Fitting an antibody to a lysine-rich surface

Lysine is an awkward thing to bind. Its charged tip wants water, an acid or a hydrogen-bond acceptor, while its flexible hydrocarbon stem prefers something greasy. Our site, on an HTH ArsR-type domain-containing protein from Bacillus, is crowded with lysines, with acidic and hydrophobic residues scattered among them.

The target sequence: MTNVFHMEPNEFERISEILRVLAHPVRLRIVHQLIKKKFLNVSELQQFLSMPQSTVSQHLSKLKTHKVVAYERKGLEVFYRVDNEKVKQTLKILTC

The starting antibody Fv: VH: EVQLVESGGGLVQPGGSLRLSCAASGLISDNYWMSWVRQAPGKGLEWVSVFYDENDKKNADSVKGRFTISRDNSKNTLYLQMNSLRAEDTAVYYCARLEPFTDKEVWGQGTTVTVSS VL: DIQMTQSPSSLSASVGDRVTITCRASQSISKYLNWYQQKPGKAPKLLIYAASSLQSGVPSRFSGSGSGTDFTLTISSLQPEDFAIYYCQELAGGSSLGTFGPGTKVDIK

Predicted starting complex, target first:
């Protein structure tokens, strides 16, 4: 039996929102790198992406708003990571 | 299922060297973290070294400068080169593979290193 | 560095007992804590990751809870195969795999 038989309509809307925010090459690269490195701050992601900090921060804000990434303050720095197991599995399927 | 088999353990004198091998029956690419974890007799677990990729490797402070982790992808094999061995390095050494995308872990059964006069 | 402690260091229990083991970190590690089971002569086995997520194939009698500095592993009804040493591990350290706790031995009463 597939999980589709047990899903409520609002679950499809939430899944759609996650897929929409992942449907961007920069955000896919951010999420993939965060999974591979466990967690990174904005400076590390900026270096990986070779993009301005403001651009990286805008993408991180979108990912955070849709709960694709989580963050935690450690001292003076904020670190991001991916805690969403379905997102991690999706990225595995698409990139492995 | 992926299996990890450690080898290369044995008896060695202080100051000596030993190279441990961890043969994997499956892929150990950059999509996986490979690590060495040790357990001294009657003691708990201590991570030793981790291989993320060729440019990102870490050692515990207790072995920094003495141990070197490396990977040969063509042989699906992880290595731990141990130099300047000390009595406190005596332990069972486990190889482990972590898949970051799923949090799945695979462990070998370990190989024993004894550092003694 | 993050220091990990576990309590108790050992306990004796009977089959069917509810067993509770605690792990404490010297600073907040959020939910980034694993629990492992290790039987004599065997490699450790991951039971729980992210404080409360049950690893595939692990019986539902195992559960984890906690966030921040205090974490608990619970075995709701102890089985004969559950007599082992249990380790916690923090995974909040930046560039390392993290520190293991000293272990809790669960023995047959």
């Amino acid at each position: 039996m597939t999980n589709v038989f047990h899903m409520e309509p609002n679950e499809f809307e939430r899944i759609s929102e996650i897929l929409r925010v992942l449907a961007h090459p920069v955000r896919l690269r951010i999420v993939h790198q965060l999974i591979k490195k466990k967690f990174l701050n904005v400076s590390e992601l900026q270096q990986f992406l070779s993009m301005p900090q403001s651009t990286v921060s805008q993408h991180l804000s979108k990912l955070k708003t849709h709960k694709v990434v989580a963050y935690e303050r450690k001292g003076l720095e904020v670190f991001y990571r991916v805690d969403n197991e379905k997102v991690k599995q999706t990225l595995k399927i698409l990139t492995c | 299922e992926v299996q990890l088999v450690e080898s290369g353990g044995g008896l060695v004198q202080p100051g000596g060297s030993l190279r441990l091998s961890c043969a994997a029956s499956g892929l150990i690419s950059d999509n996986y973290w490979m690590s060495w974890v040790r357990q001294a007799p009657g003691k708990g677990l201590e991570w030793v070294s981790v291989f993320y990729d060729e440019n990102d490797k870490k050692n515990a402070d207790s072995v920094k400068g003495r141990f070197t982790i490396s990977r040969d992808n063509s042989k699906n094999t992880l290595y731990l080169q141990m130099n300047s061995l000390r009595a406190e390095d005596t332990a069972v050494y486990y190889c482990a593979r972590l898949e970051p995308f799923t949090d799945k872990e695979v462990w070998g059964q370990g190989t024993t290193v004894t550092v003694s006069s | 560095d993050i220091q990990m402690t576990q309590s108790p260091s050992s306990l004796s229990a009977s089959v069917g007992d509810r067993v509770t083991i605690t792990c404490r970190a010297s600073q907040s590690i959020s939910k980034y804590l694993n629990w492992y089971q290790q039987k004599p002569g065997k490699a450790p086995k991951l039971l729980i990751y992210a404080a409360s997520s049950l690893q595939s194939g692990v019986p539902s009698r195992f559960s984890g809870s906690g966030s921040g500095t205090d974490f608990t592993l619970t075995i709701s009804s102890l089985q004969p195969e559950d007599f082992a040493i249990y380790y916690c591990q923090e995974l909040a350290g930046g560039s390392s795999l993290g520190t293991f706790g000293p272990g809790t031995k669960v023995d047959i009463k």

All structures and outcomes here are computed predictions rather than measurements, and real binding may differ. H: and L: mark the antibody's heavy and light chains, each numbered sequentially, and unprefixed residues belong to the target. Every round makes one or two swaps in the baseline, the best design so far.

1. We begin with H:W33D/H:T102Y. H:Trp33 lies against Lys36, Lys37 and Lys38 and hydrogen-bonds to the Lys36 backbone, while H:Thr102 touches Lys92. Here is the call: predicted binding is sharply down, and the starting design stays. The variant has no reliable placement on the target. Losing the broad indole ring is a plausible cause, but the bulkier tyrosine could also contribute.

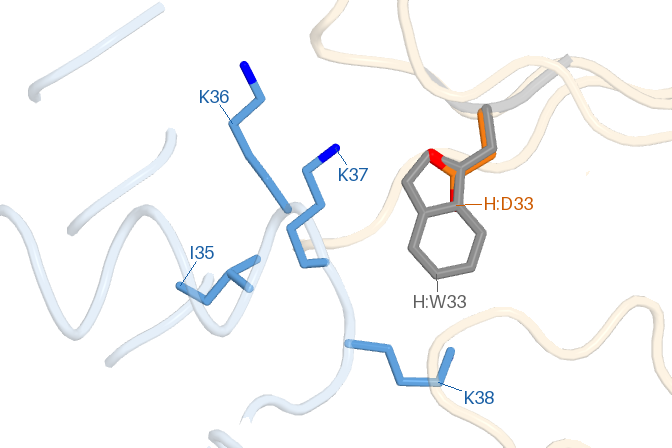
H:W33D laid onto the earlier pose near Lys36, Lys37 and Lys38, with the old side chain gray, the new one orange and target residues blue. Each close-up shows one of several predicted models, with close polar atoms joined by dashes; some don't hold up in repeat predictions, and the text doesn't count them.

2. In L:L91F/L:A92Q, the outgoing leucine grazes Phe39 and Arg81, and the alanine grazes Phe39 and Lys74. With these swaps, the binder is predicted to grip better, and both enter the baseline. L:Phe91 rests against Lys38, while L:Gln92 hydrogen-bonds to Lys74 and, through its backbone, to Arg81. The pair seems to put two underused positions to work, though their shares cannot be separated.

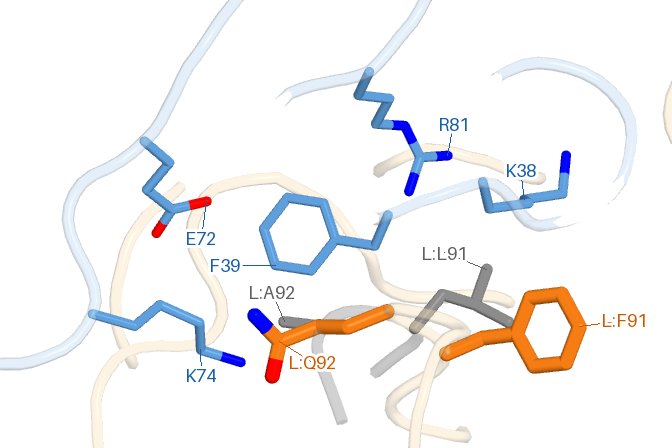
L:L91F/L:A92Q with Lys38, Phe39, Lys74 and Arg81.

3. Next is H:D53Y/H:F101S. H:Asp53 forms a salt bridge with Lys37, and H:Phe101 nestles among His32, Ile35, Lys36, Leu91, Lys92 and Cys96. This pair versus the baseline: much weaker in the prediction, so it is dropped. No dependable bound structure emerges. Removing either the charge pair or the ring could be responsible.

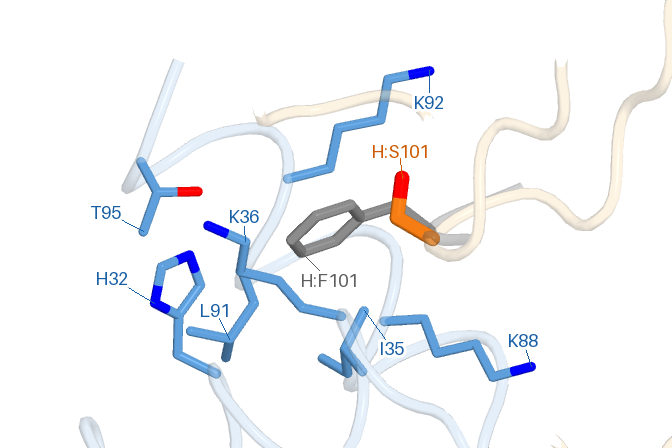
H:F101S among His32, Ile35, Lys36, Leu91 and Lys92.

4. H:F101L changes only that phenylalanine, which reaches from the third heavy-chain loop to the target's helices. Carrying it, the binder is expected to bind far worse than the baseline, which stands. Its position on the target is uncertain. Leucine is hydrophobic too, so the site probably needs the size or flat shape of the ring as well.

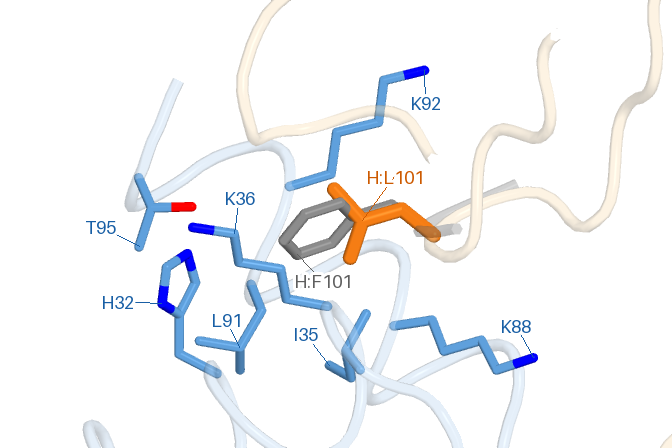
H:F101L with His32, Ile35, Leu91 and Lys92.

5. H:D103G acts further along the same loop, where H:Asp103 forms salt bridges with Lys38 and Lys88 but also sits near the negatively charged Glu85. The computed call: binding is far down, and the aspartate stays. No trustworthy complex is available to inspect. The bridges likely outweigh any repulsion, and glycine may also loosen the loop.

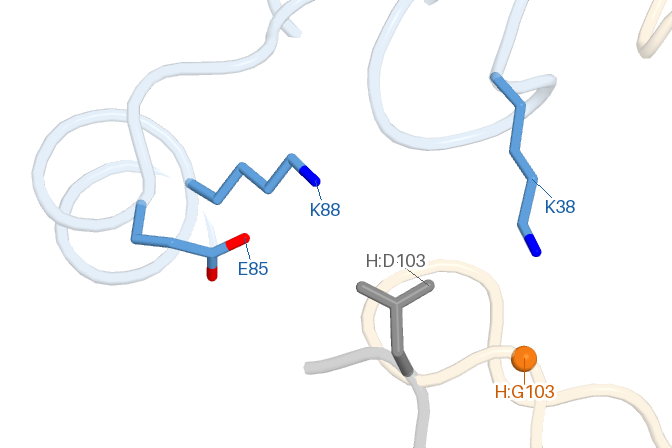
H:D103G beside Lys38, Glu85 and Lys88.

6. This round tries H:L98Y/L:Q92M. H:Leu98 only brushes Lys38, while L:Gln92 has its hydrogen bonds to Lys74 and Arg81. With both swaps, the modelled grip is far better, making this the baseline. H:Tyr98 lies along Lys38 and hydrogen-bonds to it. L:Met92 gives up Lys74, leans on Phe39 and keeps the backbone bond to Arg81, and the H:Pro100 backbone gains a bond to Lys88. Tyrosine can serve both a lysine's stem and its tip, and methionine suits an aromatic neighbour, so either or both may drive the gain.

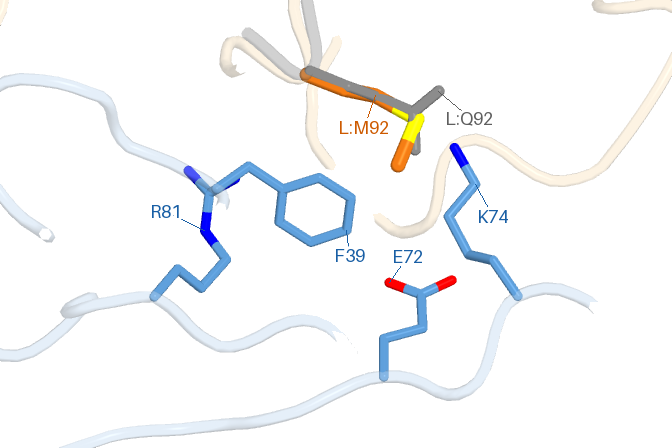
L:Q92M with Phe39, Lys74 and Arg81.

7. H:F101D puts an acid where the ring meets His32, Ile35, Leu91, Lys36 and Lys92. Versus the baseline, predicted binding is much weaker, and the swap is discarded. H:Asp101 does form a salt bridge with Lys92, but the antibody shifts: H:Glu99 loses its own bridge to that lysine, and H:Asp53 switches from Lys37 to Lys36. A charge pair is apparently a poor substitute for a ring that seats the binder.

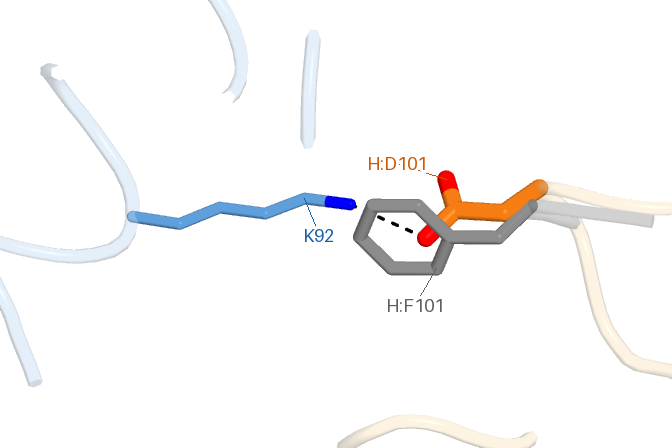
H:F101D near Lys92, with the old binder laid onto the new pose.

8. H:F101R tries the opposite charge in the ring's niche by Ile35 and Leu91. Carrying arginine, the binder is predicted to bind far worse, so phenylalanine remains. No convincing docked arrangement appears. Arginine is large and has a flat end, but its charge is probably unwelcome among these hydrophobic side chains and lysines.

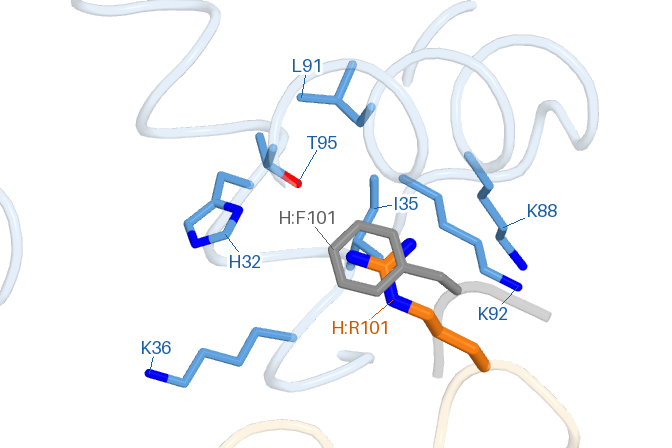
H:F101R among Ile35, Lys36, Lys88, Leu91 and Lys92.

9. Now comes H:P100V/L:M92S. H:Pro100 touches Ile35 and Lys36 and has a backbone bond to Lys88, while L:Met92 contacts Phe39 and Arg81. The call is that predicted binding is down, and neither swap is kept. H:Val100 still touches Lys36 but its backbone bonds to Lys38, and L:Ser92 makes a backbone-to-backbone bond with Phe39. Nearby, H:Phe101 loses contact with His32 and Lys36. Proline's rigidity may help aim that ring, though losing methionine's bulk could matter too.

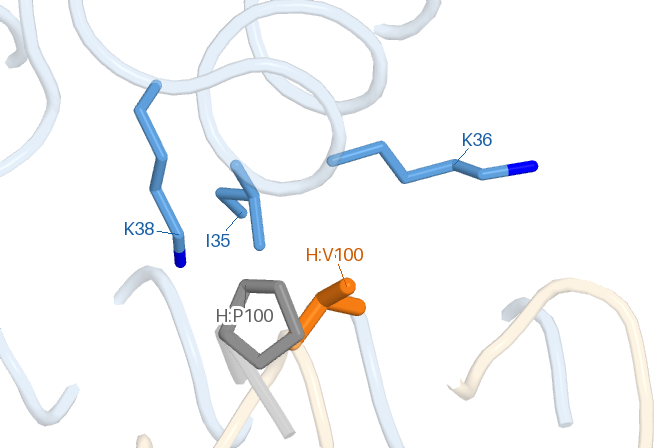
H:P100V with Ile35, Lys36 and Lys38.

10. H:Y52Q replaces a tyrosine in the second heavy-chain loop that hardly reaches Lys37. With glutamine, the binder is expected to grip better, and the swap joins the baseline. H:Gln52 hydrogen-bonds to Lys37, perhaps because a flexible amide can meet the lysine where a stiff ring cannot. Elsewhere, H:Asn31 gains contact with Cys96, L:Tyr32 trades Asp83 for Phe39, and L:Lys31 comes close to Arg81.

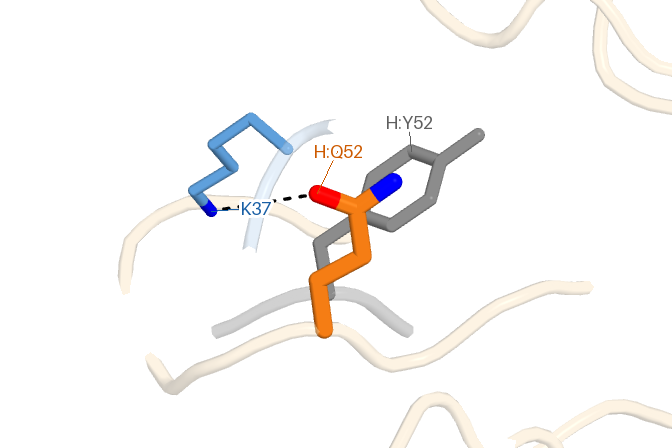
H:Y52Q beside Lys37.

11. L:K31A trims a lysine in the first light-chain loop that pairs with Asp83 while sitting near the positive Arg81. Alanine versus the baseline: equivalent in the prediction, so the lysine stays. L:Ala31 makes no consistent contact with the target. The lost attraction and the relieved repulsion may roughly cancel.

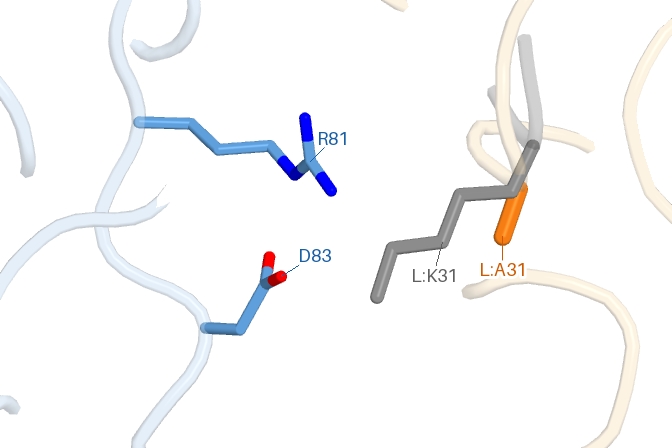
L:K31A with Arg81 and Asp83.

12. In H:W33D/L:Y49R, the tryptophan bonds to the Lys36 backbone and covers Lys37 and Lys38, while the framework residue L:Tyr49 skims Glu85. Carrying both swaps, the binder is modelled to bind far worse, and the baseline holds. H:Asp33 forms a salt bridge with Lys38, L:Arg49 lands near the like-charged Lys88, and H:Gln52 and H:Tyr98 lose their hydrogen bonds to lysines. As in round 1, the missing indole is a suspect, but the accompanying swap could share the blame.

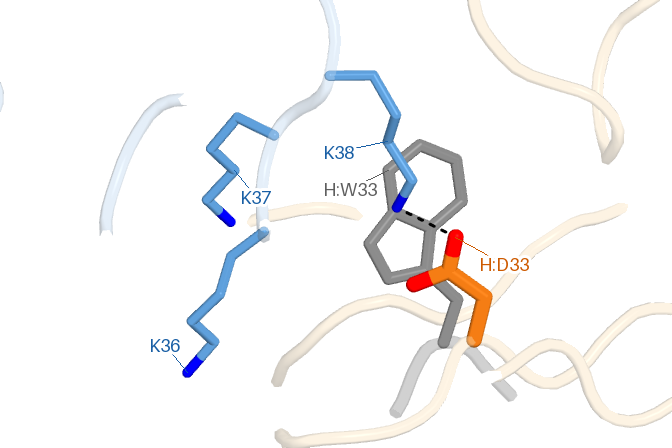
H:W33D with Lys36, Lys37 and Lys38.

13. H:N31E/H:D103H alters the asparagine touching Cys96 and the aspartate bridging Lys38 and Lys88. The call on this pair: computed binding is steeply down, so it is set aside. The complex is too uncertain to read new contacts from. Losing the acid between two lysines would fit round 5, although an effect of H:Glu31 cannot be excluded.

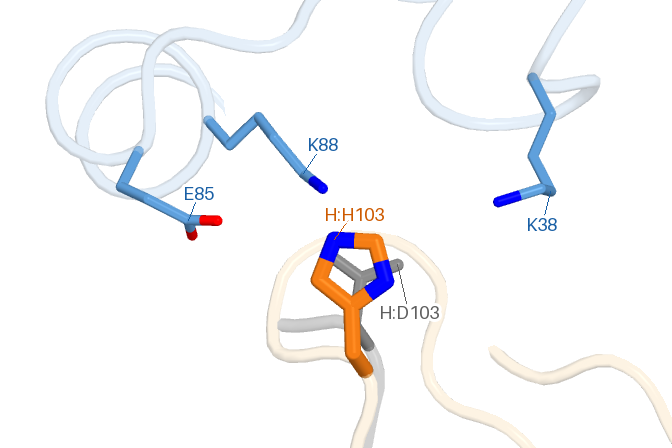
H:D103H laid onto the earlier pose, near Lys38, Glu85 and Lys88.

14. L:F91Q exchanges the ring resting on Lys38 for an amide. With it, the predicted grip is about the same, and phenylalanine is retained. L:Gln91 hydrogen-bonds to Lys38, while H:Tyr98 loses its bond to that lysine and L:Tyr32 regains Asp83. This looks like an even trade at a position that accepts either kind of contact.

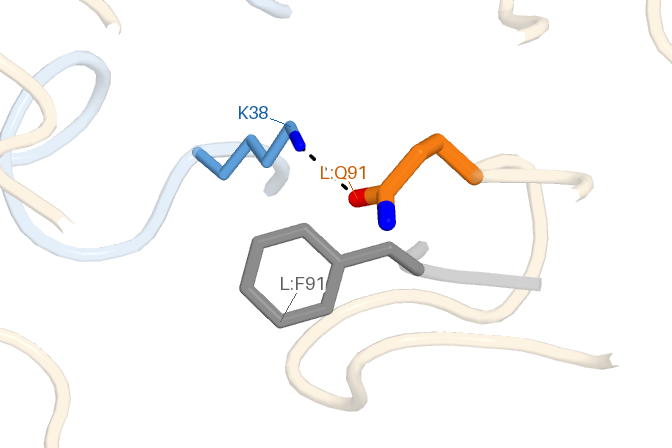
L:F91Q beside Lys38.

15. H:D56L puts a hydrophobic side chain in place of an aspartate that forms a salt bridge with Lys37. Leucine versus the baseline: stronger predicted binding, and the swap is kept. H:Leu56 lies against Lys37, H:Gln52 adds a bond to the Lys36 backbone, and H:Asp30 gains a salt bridge with Lys36. Since H:Asp53 already answers the charge of Lys37, covering its stem may be worth more than a second acid.

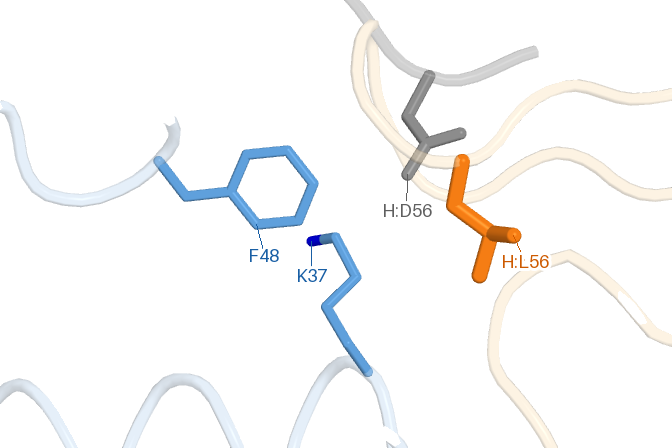
H:D56L with Lys37 and Phe48.

The best design overall carries H:Y52Q/H:D56L/H:L98Y/L:L91F/L:A92M. It is predicted to bind far better than the start, with a confidently modelled interface.

Its sequence: VH: EVQLVESGGGLVQPGGSLRLSCAASGLISDNYWMSWVRQAPGKGLEWVSVFQDENLKKNADSVKGRFTISRDNSKNTLYLQMNSLRAEDTAVYYCARYEPFTDKEVWGQGTTVTVSS VL: DIQMTQSPSSLSASVGDRVTITCRASQSISKYLNWYQQKPGKAPKLLIYAASSLQSGVPSRFSGSGSGTDFTLTISSLQPEDFAIYYCQEFMGGSSLGTFGPGTKVDIK

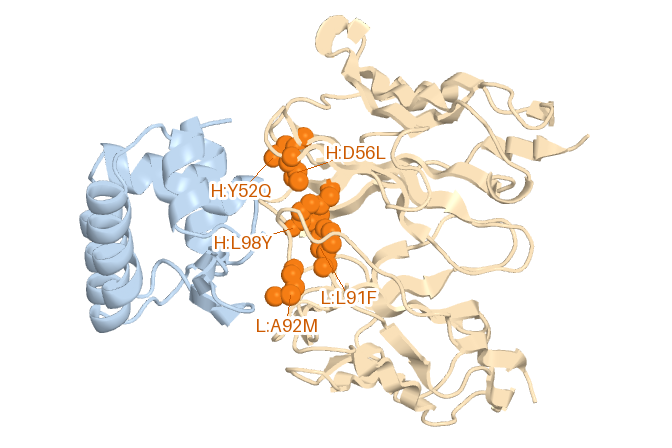
The whole final complex, with the target pale blue, the binder pale orange and side chains that differ from the start as orange spheres.

So what does this target want? The predictions most clearly favor an aromatic ring at H:101, seated by His32, Ile35 and Leu91, and an acid at H:103, between Lys38 and Lys88. Single swaps support both. They also favor keeping H:Trp33, H:Tyr98, H:Pro100 and L:Met92, though that evidence comes only from paired swaps.

Around the lysines, the predictions favor serving both tip and stem. Lys37 gets an acid from H:Asp53, an amide from H:Gln52 and hydrophobic cover from H:Leu56, while Lys38 gets an acid and surrounding rings. There is more freedom at L:91, which takes phenylalanine or glutamine, and at L:31, which takes lysine or alanine. The moves to avoid are shrinking or charging H:Phe101, removing the acid at H:103, and assuming that every contact with a lysine should be a salt bridge.